The target is 2-amino-4-hydroxy-6-hydroxymethyldihydropteridine pyrophosphokinase from Sphingomonadales, an enzyme of folate biosynthesis. The binder is a 63-residue helical minibinder that lays two helices across one face of it.

Target sequence: MAKSSYLIALGSNQRHARIGPPAKVVRSAFGALNDQAGKLCAQSQILFSNPVGPSSRRYANAVAIIVCPDNPLELLGTLQNIESQYGTRRGQRWSRRVLDLDIIMWSGGPFLNTSPDLIIPHIAMHERAFVLQPANEIARDWRDPITGLAIRHLASREKRGKPLDREANHH
Starting binder sequence: QSYEEIREEFFDELREKAKNSGSDEPARRILRRAIEVYSEVMEEQAEEQNRRRRRRRRRRRRQ

The predicted pose of the binder on its target:
């Protein structure tokens, strides 16, 4: 196959000086994905997450489906370049990035690399409502190649409320 | 290729990469986390499949 489909998670909890608040950062990032990473085939609505911990800011989260000829490592490099264009807060050492982009799933199946670190499917997706809810909107029939379970099942599993509510809200 | 085989190959590769990373604690932590997450998901799936099998057997006995 010459092209792959990818499910990408987008997140922001930092204002951008020119673009604005996190929701506008995420909205801008759909365009950046379409311009630089591949064909944007679907985008979710933007979901807001409550902060976890005393100093955390609200996240804006979404997912997108892109199609491109890149393998996972090539795409990772492109996504990292897009993130760098959005930058970090000035004047703070180790400050958070304005935009986070993650590869959640790949039509080619599982992928594992450790220099650089890249694991597909993204293991934390199982615990993250802010990934599974928007993914259920646009990719509900996509299957986790490790379990065989569809995203609609994984989203329903996450909603049933198990002892992950203190862990699942960490970013 | 079955999901069981895909899962086994995935974890075999993760163990191999952790072994080849020397004392790379992040790779070992990723393995541990992946085992925890997928064990829980698979246990829940197995329990749901057992409930469905019991329901089918009860329906067949009544027919």
């Amino acid at each position: 196959m010459a092209k792959s489909s990818y499910l990408i998670a987008l997140g922001s909890n930092q204002r951008h000086a020119r673009i604005g608040p996190p929701a506008k950062v995420v909205r801008s990032a759909f365009g950046a994905l379409n311009d630089q990473a591949g064909k944007l085939c679907a985008q979710s609505q933007i979901l807001f997450s409550n902060p976890v911990g005393p100093s955390s800011r609200r996240y804006a989260n979404a997912v997108a489906i892109i199609v491109c000829p890149d393998n996972p490592l090539e795409l990772l490099g492109t996504l990292q370049n897009i993130e760098s264009q959005y930058g970090t807060r000035r004047g703070q050492r180790w400050s958070r990035r304005v935009l986070d982009l993650d590869i959640i799933m790949w039509s080619g199946g599982p992928f594992l690399n450790t220099s650089p670190d890249l694991i597909i499917p993204h293991i934390a997706m199982h615990e993250r409502a802010f990934v599974l809810q928007p993914a259920n909107e646009i990719a509900r029939d996509w299957r986790d190649p490790i379990t065989g379970l569809a995203i609609r099942h994984l989203a329903s599993r996450e909603k049933r409320g198990k002892p992950l509510d203190r862990e699942a809200n960490h970013h | 290729q079955s999901y069981e085989e895909i899962r086994e190959e995935f974890f075999d590769e993760l163990r191999e990469k952790a072994k080849n990373s020397g004392s790379d604690e992040p790779a070992r932590r990723i393995l541990r986390r992946a085992i925890e997450v997928y064990s829980e998901v698979m246990e829940e799936q197995a329990e749901e499949q057992n409930r469905r099998r019991r329901r089918r057997r009860r329906r067949r006995r009544r027919q």

The site poses a mixed chemical problem. Its floor is greasy: target residues Pro110, Phe111, Leu112, Ile119, Pro121, Ile123 and Ile146 offer carbon-rich surface from strands and loops. Around that floor the target turns polar, with Asp117, His126, Asp144 and Thr147, and it becomes positively charged at Arg157 and Arg160. A binder must therefore bury hydrophobic side chains in the middle while matching polarity and charge at the rim. In the starting design, helix 1 runs over Pro110, Leu112 and Ile146, while helix 2 covers Ile119, Ile123, His126 and Thr147 and reaches toward Arg157.

Every structure and every effect on binding described here comes from a computational model, not from a laboratory measurement.

### Design 1: positions 7, 10 and 38

Three mutations are made together in the starting design. In helix 1, p.Arg7Tyr replaces a residue lying on target Ile146, and p.Phe10Tyr replaces a ring set against Pro110, Ile119 and Ile146. In helix 2, p.Tyr38Leu removes a side chain that hydrogen-bonds to His126 and also touches Asp144, Ile146 and Thr147.

The combination is predicted to destabilize the complex by a large margin, so the starting design remains the current lead. The model gives no reliable placement for the new side chains. One possible factor is the loss of an aromatic ring at position 38, but the three changes cannot be separated.

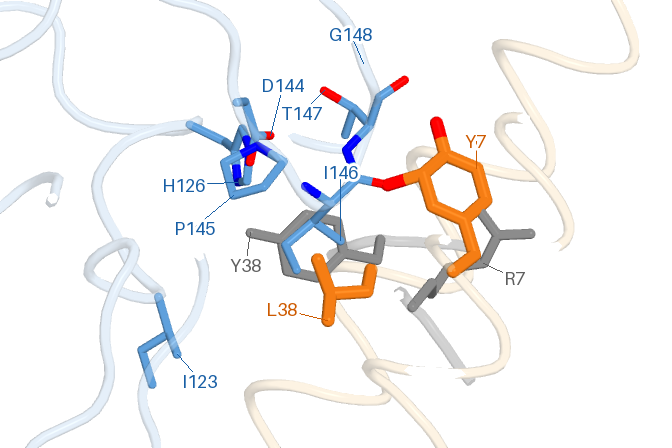
Close-up of p.Tyr38Leu and p.Arg7Tyr near target residues Ile123, His126, Asp144, Pro145, Ile146, Thr147 and Gly148, with the old side chains gray, the new ones orange and the target's residues blue. In every panel, a dashed line is a polar contact in that particular model; some don't hold up in repeat predictions, and the text doesn't count them.

### Design 2: position 38

Here p.Tyr38Phe is the only mutation. It keeps the ring but deletes the hydroxyl, and with it the hydrogen bond to target His126.

The predicted effect is positive, and this design becomes the current lead. Phe38 now rests against Ile119, Pro121, Ile123, His126 and Ile146. Elsewhere, binder Tyr3 gains a hydrogen bond to the backbone of Thr147, while the salt bridge from binder Arg33 to target Glu127 disappears. A likely reason is that a fully nonpolar ring suits this greasy pocket better than one carrying a hydroxyl.

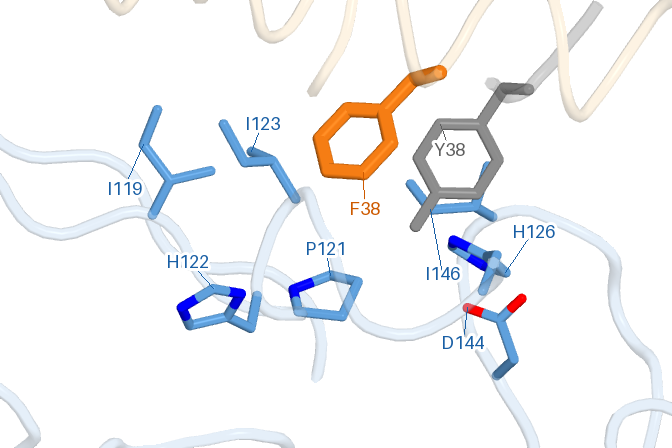
Close-up of p.Tyr38Phe with target residues Ile119, Pro121, His122, Ile123, His126, Asp144 and Ile146.

### Design 3: positions 3, 37 and 41

The mutations are p.Tyr3Ser, p.Val37Trp and p.Val41Asn. Tyr3, near the start of helix 1, lies along target Pro145, Thr147 and Gly148 and hydrogen-bonds to the backbone of Ile146, Thr147 and Gly148. In helix 2, Val37 only grazes Ile123, and Val41 sits on His126.

This is expected to be a much weaker binder, and the lead is unchanged. None of the three new residues is placed with confidence. Serine is far smaller than tyrosine and would probably struggle to cover the same loop, though the other two mutations may contribute as much.

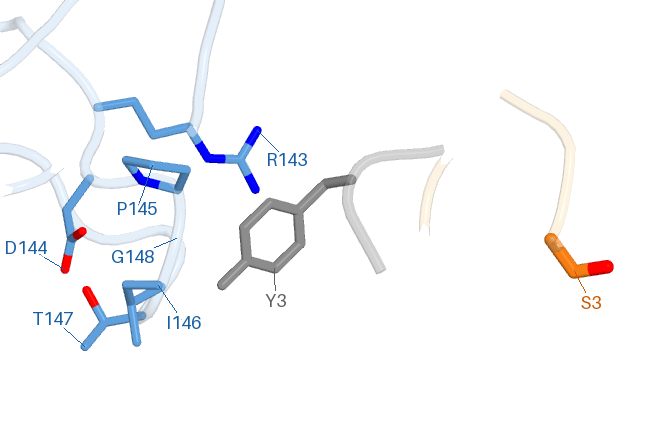
Close-up of p.Tyr3Ser, laid onto the earlier design's pose, with target residues Arg143, Asp144, Pro145, Ile146, Thr147 and Gly148.

### Design 4: positions 13, 17 and 37

This design combines p.Glu13Asn, p.Lys17Glu and p.Val37Ile. Glu13 and Lys17 both lie against target Leu112, presumably through the carbon-rich parts of their side chains; Val37 has only marginal contact with Ile123.

A large predicted loss follows, and the current lead stays in place. The modelled positions of the replacements are too uncertain to interpret. Asparagine is shorter than glutamate, and glutamate reverses the charge of lysine, so either change could disturb the Leu112 edge; the data do not say which matters.

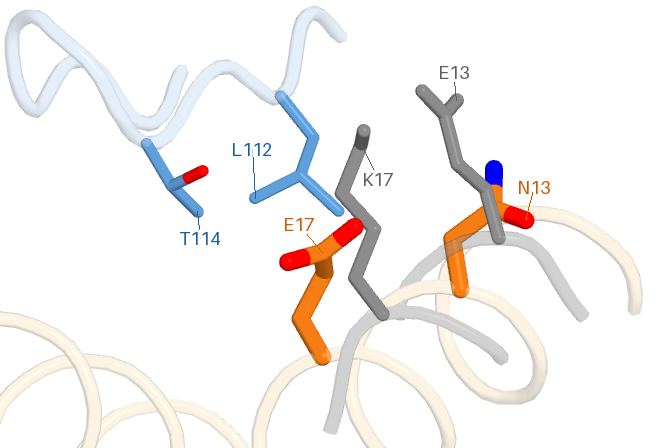
Close-up of p.Lys17Glu and p.Glu13Asn with target residues Leu112 and Thr114.

### Design 5: positions 3 and 34

Tyr3 is changed again, now by p.Tyr3Ile, alongside p.Ala34Leu in helix 2. Tyr3 still spans the target loop from Pro145 to Gly148 with its ring and its backbone-directed hydrogen bonds. Ala34 makes only slight contact with Ile119 and Ile123.

The pair is predicted to destabilize the complex strongly, and it is not carried forward. Neither new side chain has a trustworthy position. Isoleucine is greasy but cannot form the hydrogen bonds that tyrosine makes, which may be part of the cost; the extra bulk of Leu34 may be another part.

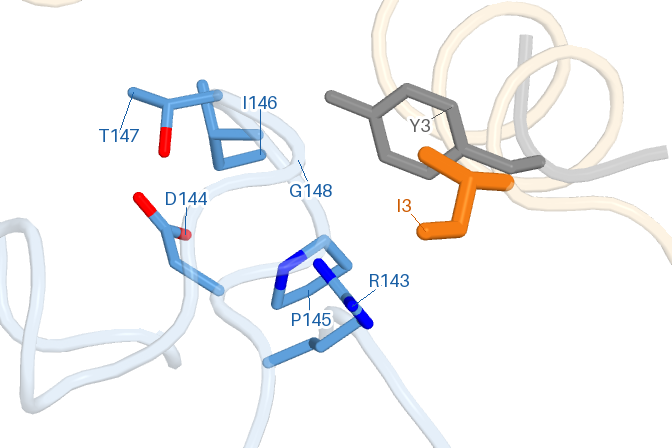
Close-up of p.Tyr3Ile with target residues Arg143, Asp144, Pro145, Ile146, Thr147 and Gly148.

### Design 6: positions 14, 17 and 45

The mutations are p.Leu14Phe, p.Lys17Met and p.Gln45Val. Leu14 and Lys17 share target Leu112 in helix 1, while Gln45, farther along helix 2, hydrogen-bonds to Arg157.

The predicted effect is negative and large, leaving the lead as it was. No dependable contacts can be read for the substituted residues. Valine cannot replace glutamine's hydrogen bond to Arg157, which is one plausible contribution among three untested ones.

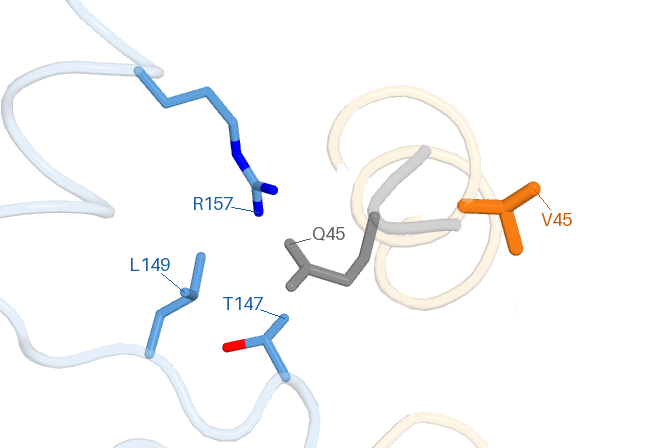
Close-up of p.Gln45Val, laid onto the earlier design's pose, with target residues Thr147, Leu149 and Arg157.

### Design 7: positions 6, 10 and 45

This design carries p.Ile6Leu, p.Phe10Ser and p.Gln45Phe. Ile6 touches target Pro110; Phe10 covers Pro110 and Ile146; Gln45 again contributes its hydrogen bond to Arg157.

It is expected to be a far weaker binder, so the current lead holds. The model leaves all three replacements without a settled arrangement. Small, polar Ser10 is a natural suspect, because it offers little to a hydrophobic surface, but its share of the loss is not isolated.

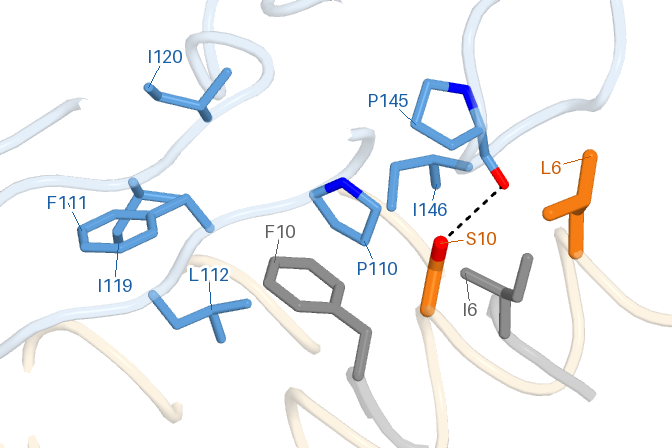
Close-up of p.Phe10Ser and p.Ile6Leu with target residues Pro110, Phe111, Leu112, Ile119, Ile120, Pro145 and Ile146.

### Design 8: position 10

Now p.Phe10Leu is made alone, exchanging an aromatic ring on target Pro110 and Ile146 for a smaller, still hydrophobic side chain.

The model predicts a loss, clear but not among the largest, and Phe10 is retained in the lead. Leu10 keeps Pro110 but gives up Ile146, which binder Val41 now touches instead. Tyr3 also loses its contact and hydrogen bond with Thr147. The leucine is probably too small to fill the space the ring occupied.

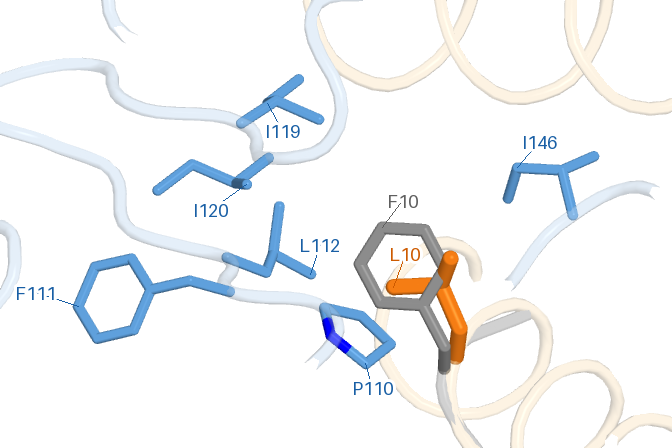
Close-up of p.Phe10Leu with target residues Pro110, Phe111, Leu112, Ile119, Ile120 and Ile146.

### Design 9: position 13

The single mutation p.Glu13Ile replaces a charged residue lying on target Leu112 with a greasy one.

On paper a hydrophobic partner for leucine looks attractive, yet the design is predicted to destabilize the complex severely. The lead does not change. Ile13 has no reliable placement, so the contacts do not explain the result; glutamate may be favored because this edge stays partly open to water.

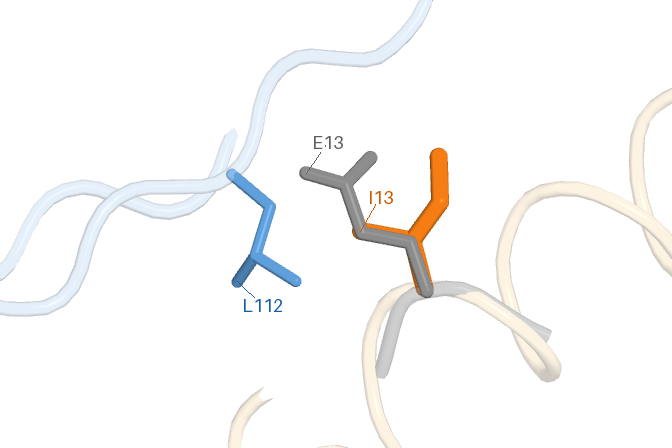
Close-up of p.Glu13Ile with target residue Leu112.

### Design 10: positions 10, 33 and 34

Here p.Phe10Leu returns with p.Arg33Leu and p.Ala34Leu. Phe10 bears on target Pro110 and Ile146, whereas Arg33 barely reaches Ile123 and Ala34 has only weak contact with Ile119 and Ile123.

A large loss is predicted, and the lead survives intact. The new leucines cannot be located with confidence. Losing the Phe10 ring is already unfavorable on its own in the model, and the two helix 2 leucines, at least together, do not appear to compensate.

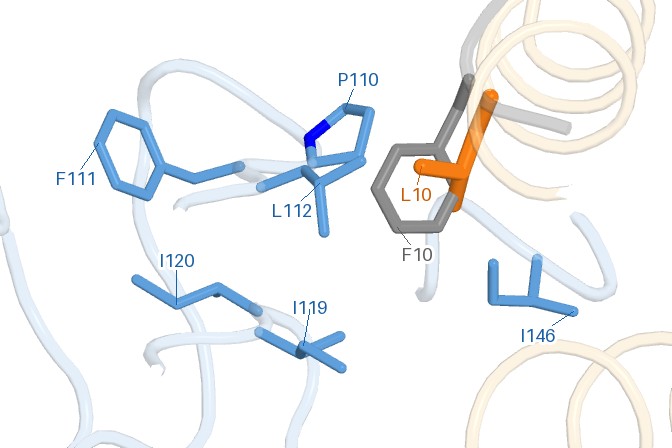
Close-up of p.Phe10Leu, laid onto the earlier design's pose, with target residues Pro110, Phe111, Leu112, Ile119, Ile120 and Ile146.

### Design 11: position 17

In p.Lys17Phe, a long, positively charged side chain resting on target Leu112 gives way to an aromatic ring.

The resulting complex is predicted to be much less stable, and Lys17 stays. Phe17 has no well-defined pose, so there are no contacts to account for the outcome. Perhaps lysine can cover the leucine while keeping its charge in water, something a bulky nonpolar ring cannot do.

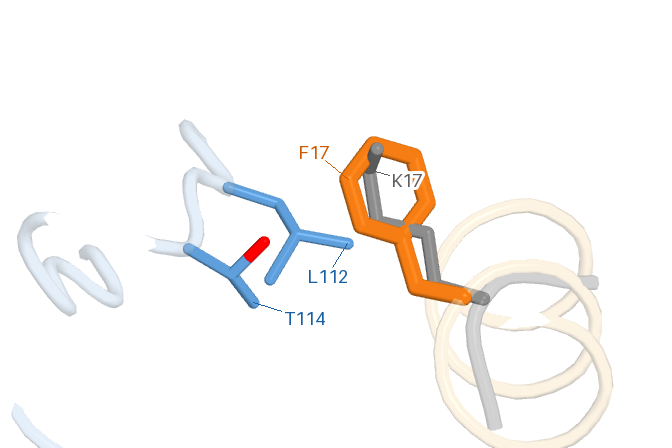
Close-up of p.Lys17Phe with target residues Leu112 and Thr114.

### Design 12: positions 44 and 48

Two acidic residues in helix 2 change: p.Glu44Arg and p.Glu48Asp. In the current lead, Glu44 makes no lasting contact with the target, and Glu48 comes only marginally close to Arg160.

Together they are predicted to stabilize the complex, and both are carried forward in a new lead. Arg44 remains without steady contact, but Asp48 forms a salt bridge with target Arg157. That pairing of opposite charges is a reasonable explanation, although the contribution of Arg44 is unresolved.

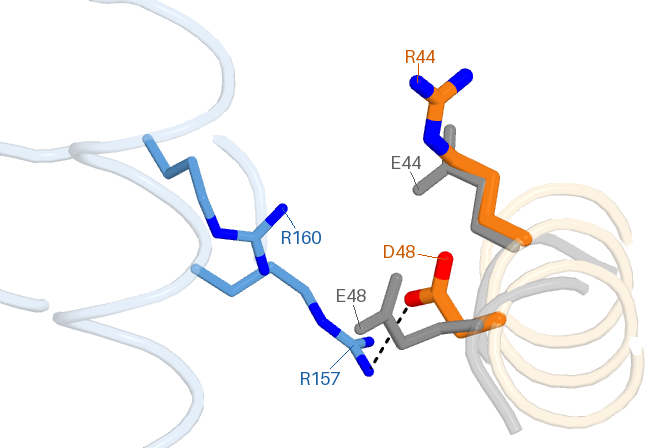
Close-up of p.Glu44Arg and p.Glu48Asp with target residues Arg157 and Arg160.

### Design 13: positions 10 and 45

This design joins p.Phe10Ile to p.Gln45Glu. Phe10 covers target Pro110 and Ile146. Gln45 now hydrogen-bonds both to Arg157 and to the backbone of Thr147.

The pair is expected to bind far more weakly, and the lead is kept. Neither residue settles into a confident position. Glutamate could in principle attract Arg157, so the loss may owe more to removing the aromatic ring, but the design does not separate the two.

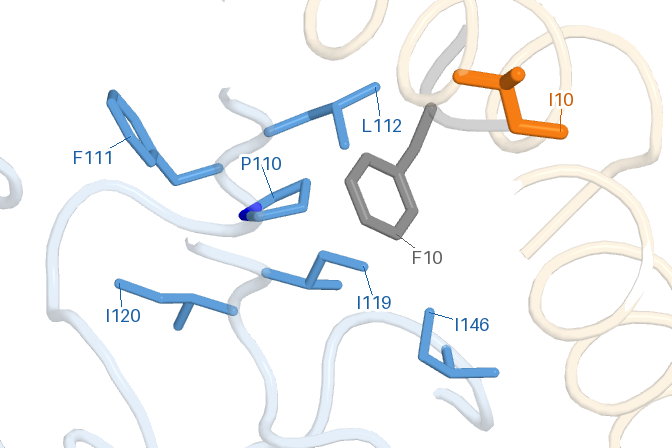
Close-up of p.Phe10Ile, laid onto the earlier design's pose, with target residues Pro110, Phe111, Leu112, Ile119, Ile120 and Ile146.

### Design 14: position 14

With p.Leu14Val, one hydrophobic residue on target Leu112 is traded for a slightly smaller one.

Despite its modest appearance, the mutation brings a large predicted loss, and Leu14 remains. Val14 still touches Leu112; binder Phe10 also gains Leu112, and binder Phe11 gains Ile146. The listed contacts therefore do not explain the outcome. Valine's smaller size may leave a gap, but that is only a guess.

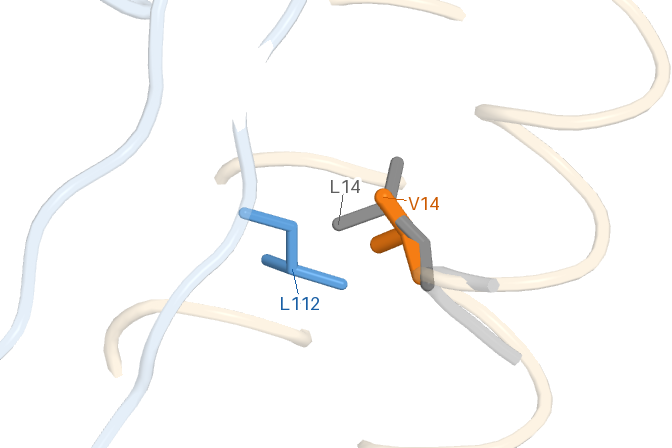
Close-up of p.Leu14Val with target residue Leu112.

### Design 15: positions 31 and 48

The mutations are p.Leu31Arg and p.Asp48Ser, both in helix 2. Leu31 nestles against target Leu112 and Thr114; Asp48 holds the salt bridge to Arg157.

The predicted effect is strongly negative, so neither is adopted. The model cannot place the new residues reliably. Arginine brings charge to a greasy contact, and serine lacks the charge needed for the salt bridge; both changes are plausible causes, with no way to apportion the loss.

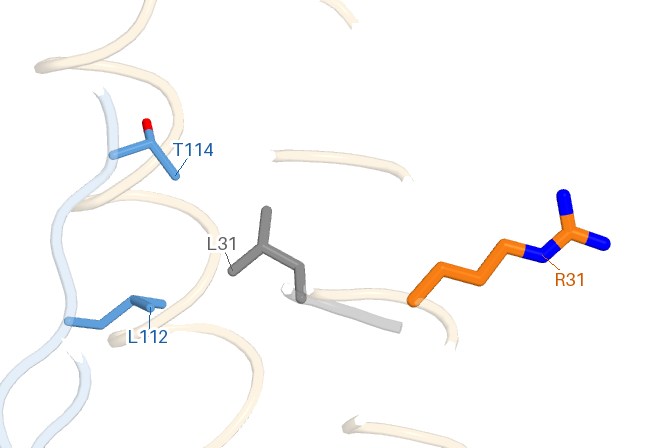
Close-up of p.Leu31Arg, laid onto the earlier design's pose, with target residues Leu112 and Thr114.

### Design 16: positions 27, 45 and 46

Three helix 2 mutations come together: p.Ala27Ser, p.Gln45Ala and p.Ala46Glu. Ala27 lies on target Thr114, Gln45 hydrogen-bonds to Arg157 and the Thr147 backbone, and Ala46 has no steady target contact.

The model predicts a gain, and all three enter the new lead. Ser27 keeps Thr114 and adds a hydrogen bond to Asp117. Ala45 gives up both hydrogen bonds but still touches Thr147, while Glu46 remains without steady contact. Binder Met42 also loses Ile146. The new polar link to Asp117 may help, but the gain belongs to the set.

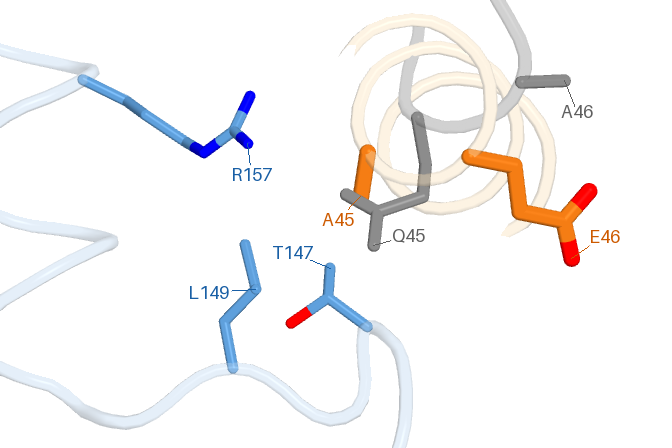
Close-up of p.Gln45Ala and p.Ala46Glu with target residues Thr147, Leu149 and Arg157.

### Design 17: position 38

Finally, p.Phe38Trp enlarges the ring that sits among target Ile119, Pro121, Ile123, His126 and Ile146.

It is predicted to destabilize the complex by a wide margin, and Phe38 is kept. Trp38 preserves all those contacts and even adds a hydrogen bond to His126, while Arg33 regains its salt bridge with Glu127. In helix 1, however, Tyr3 and Arg7 each lose a hydrogen bond to the target backbone, and Phe10 loses Phe111. The larger ring may fit only at helix 1's expense.

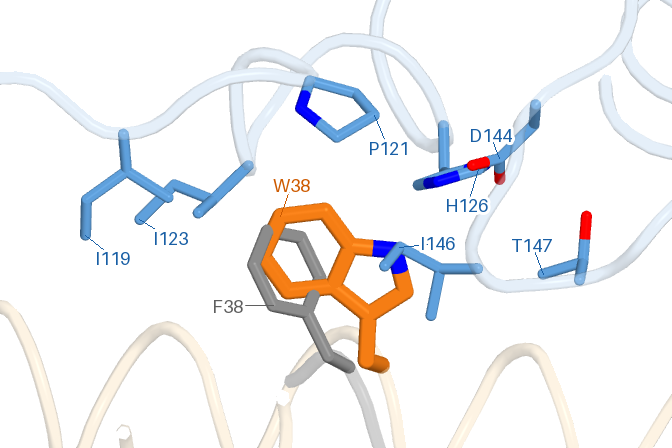
Close-up of p.Phe38Trp with target residues Ile119, Pro121, Ile123, His126, Asp144, Ile146 and Thr147.

### The overall best

The best design overall is the lead from Design 16. It carries p.Ala27Ser, p.Tyr38Phe, p.Glu44Arg, p.Gln45Ala, p.Ala46Glu and p.Glu48Asp, and is predicted to bind far more strongly than the starting design.

Final binder sequence: QSYEEIREEFFDELREKAKNSGSDEPSRRILRRAIEVFSEVMERAEEDQNRRRRRRRRRRRRQ

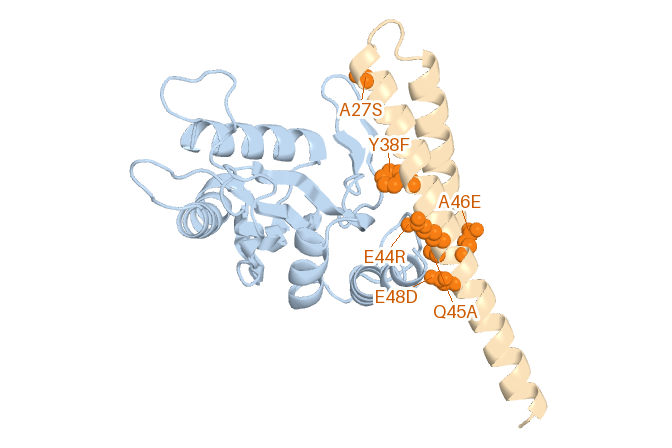
The whole final complex, with the target pale blue, the binder pale orange and the side chains that differ from the start shown as orange spheres.

### What this target wants from a binder

The predictions favor a nonpolar aromatic ring of the right size at the center of helix 2. At position 38, phenylalanine does better than tyrosine or tryptophan, each compared directly. Phenylalanine is also favored at position 10, over Pro110 and Ile146: leucine alone costs stability, and every combination that replaces this ring fares badly.

Around Leu112, the model favors keeping Glu13, Leu14 and Lys17. Single changes to isoleucine, valine and phenylalanine, respectively, each bring a large predicted loss, so adding grease or trimming it slightly is not a safe bet. Leu31 also serves this patch, though its replacement by arginine was tested only alongside another change.

Tyr3 appears valuable on the loop from Pro145 to Gly148, where it offers both a ring and hydrogen bonds. Serine and isoleucine fail there, but only in combinations. At the charged rim, an acid at position 48 suits Arg157, and a small polar residue at position 27 can reach Asp117; both ideas rest on grouped mutations. Position 45 tolerates alanine within a favorable set, so its hydrogen bonds do not look indispensable.

What to avoid, on these predictions, is polarity or lost bulk in the greasy center, an oversized ring at position 38, and extra hydrophobic bulk at the Leu112 edge. One tension remains: binder Arg52 lies near target Arg157 and Arg160, where like charges should repel, and no design here tests a change at that position.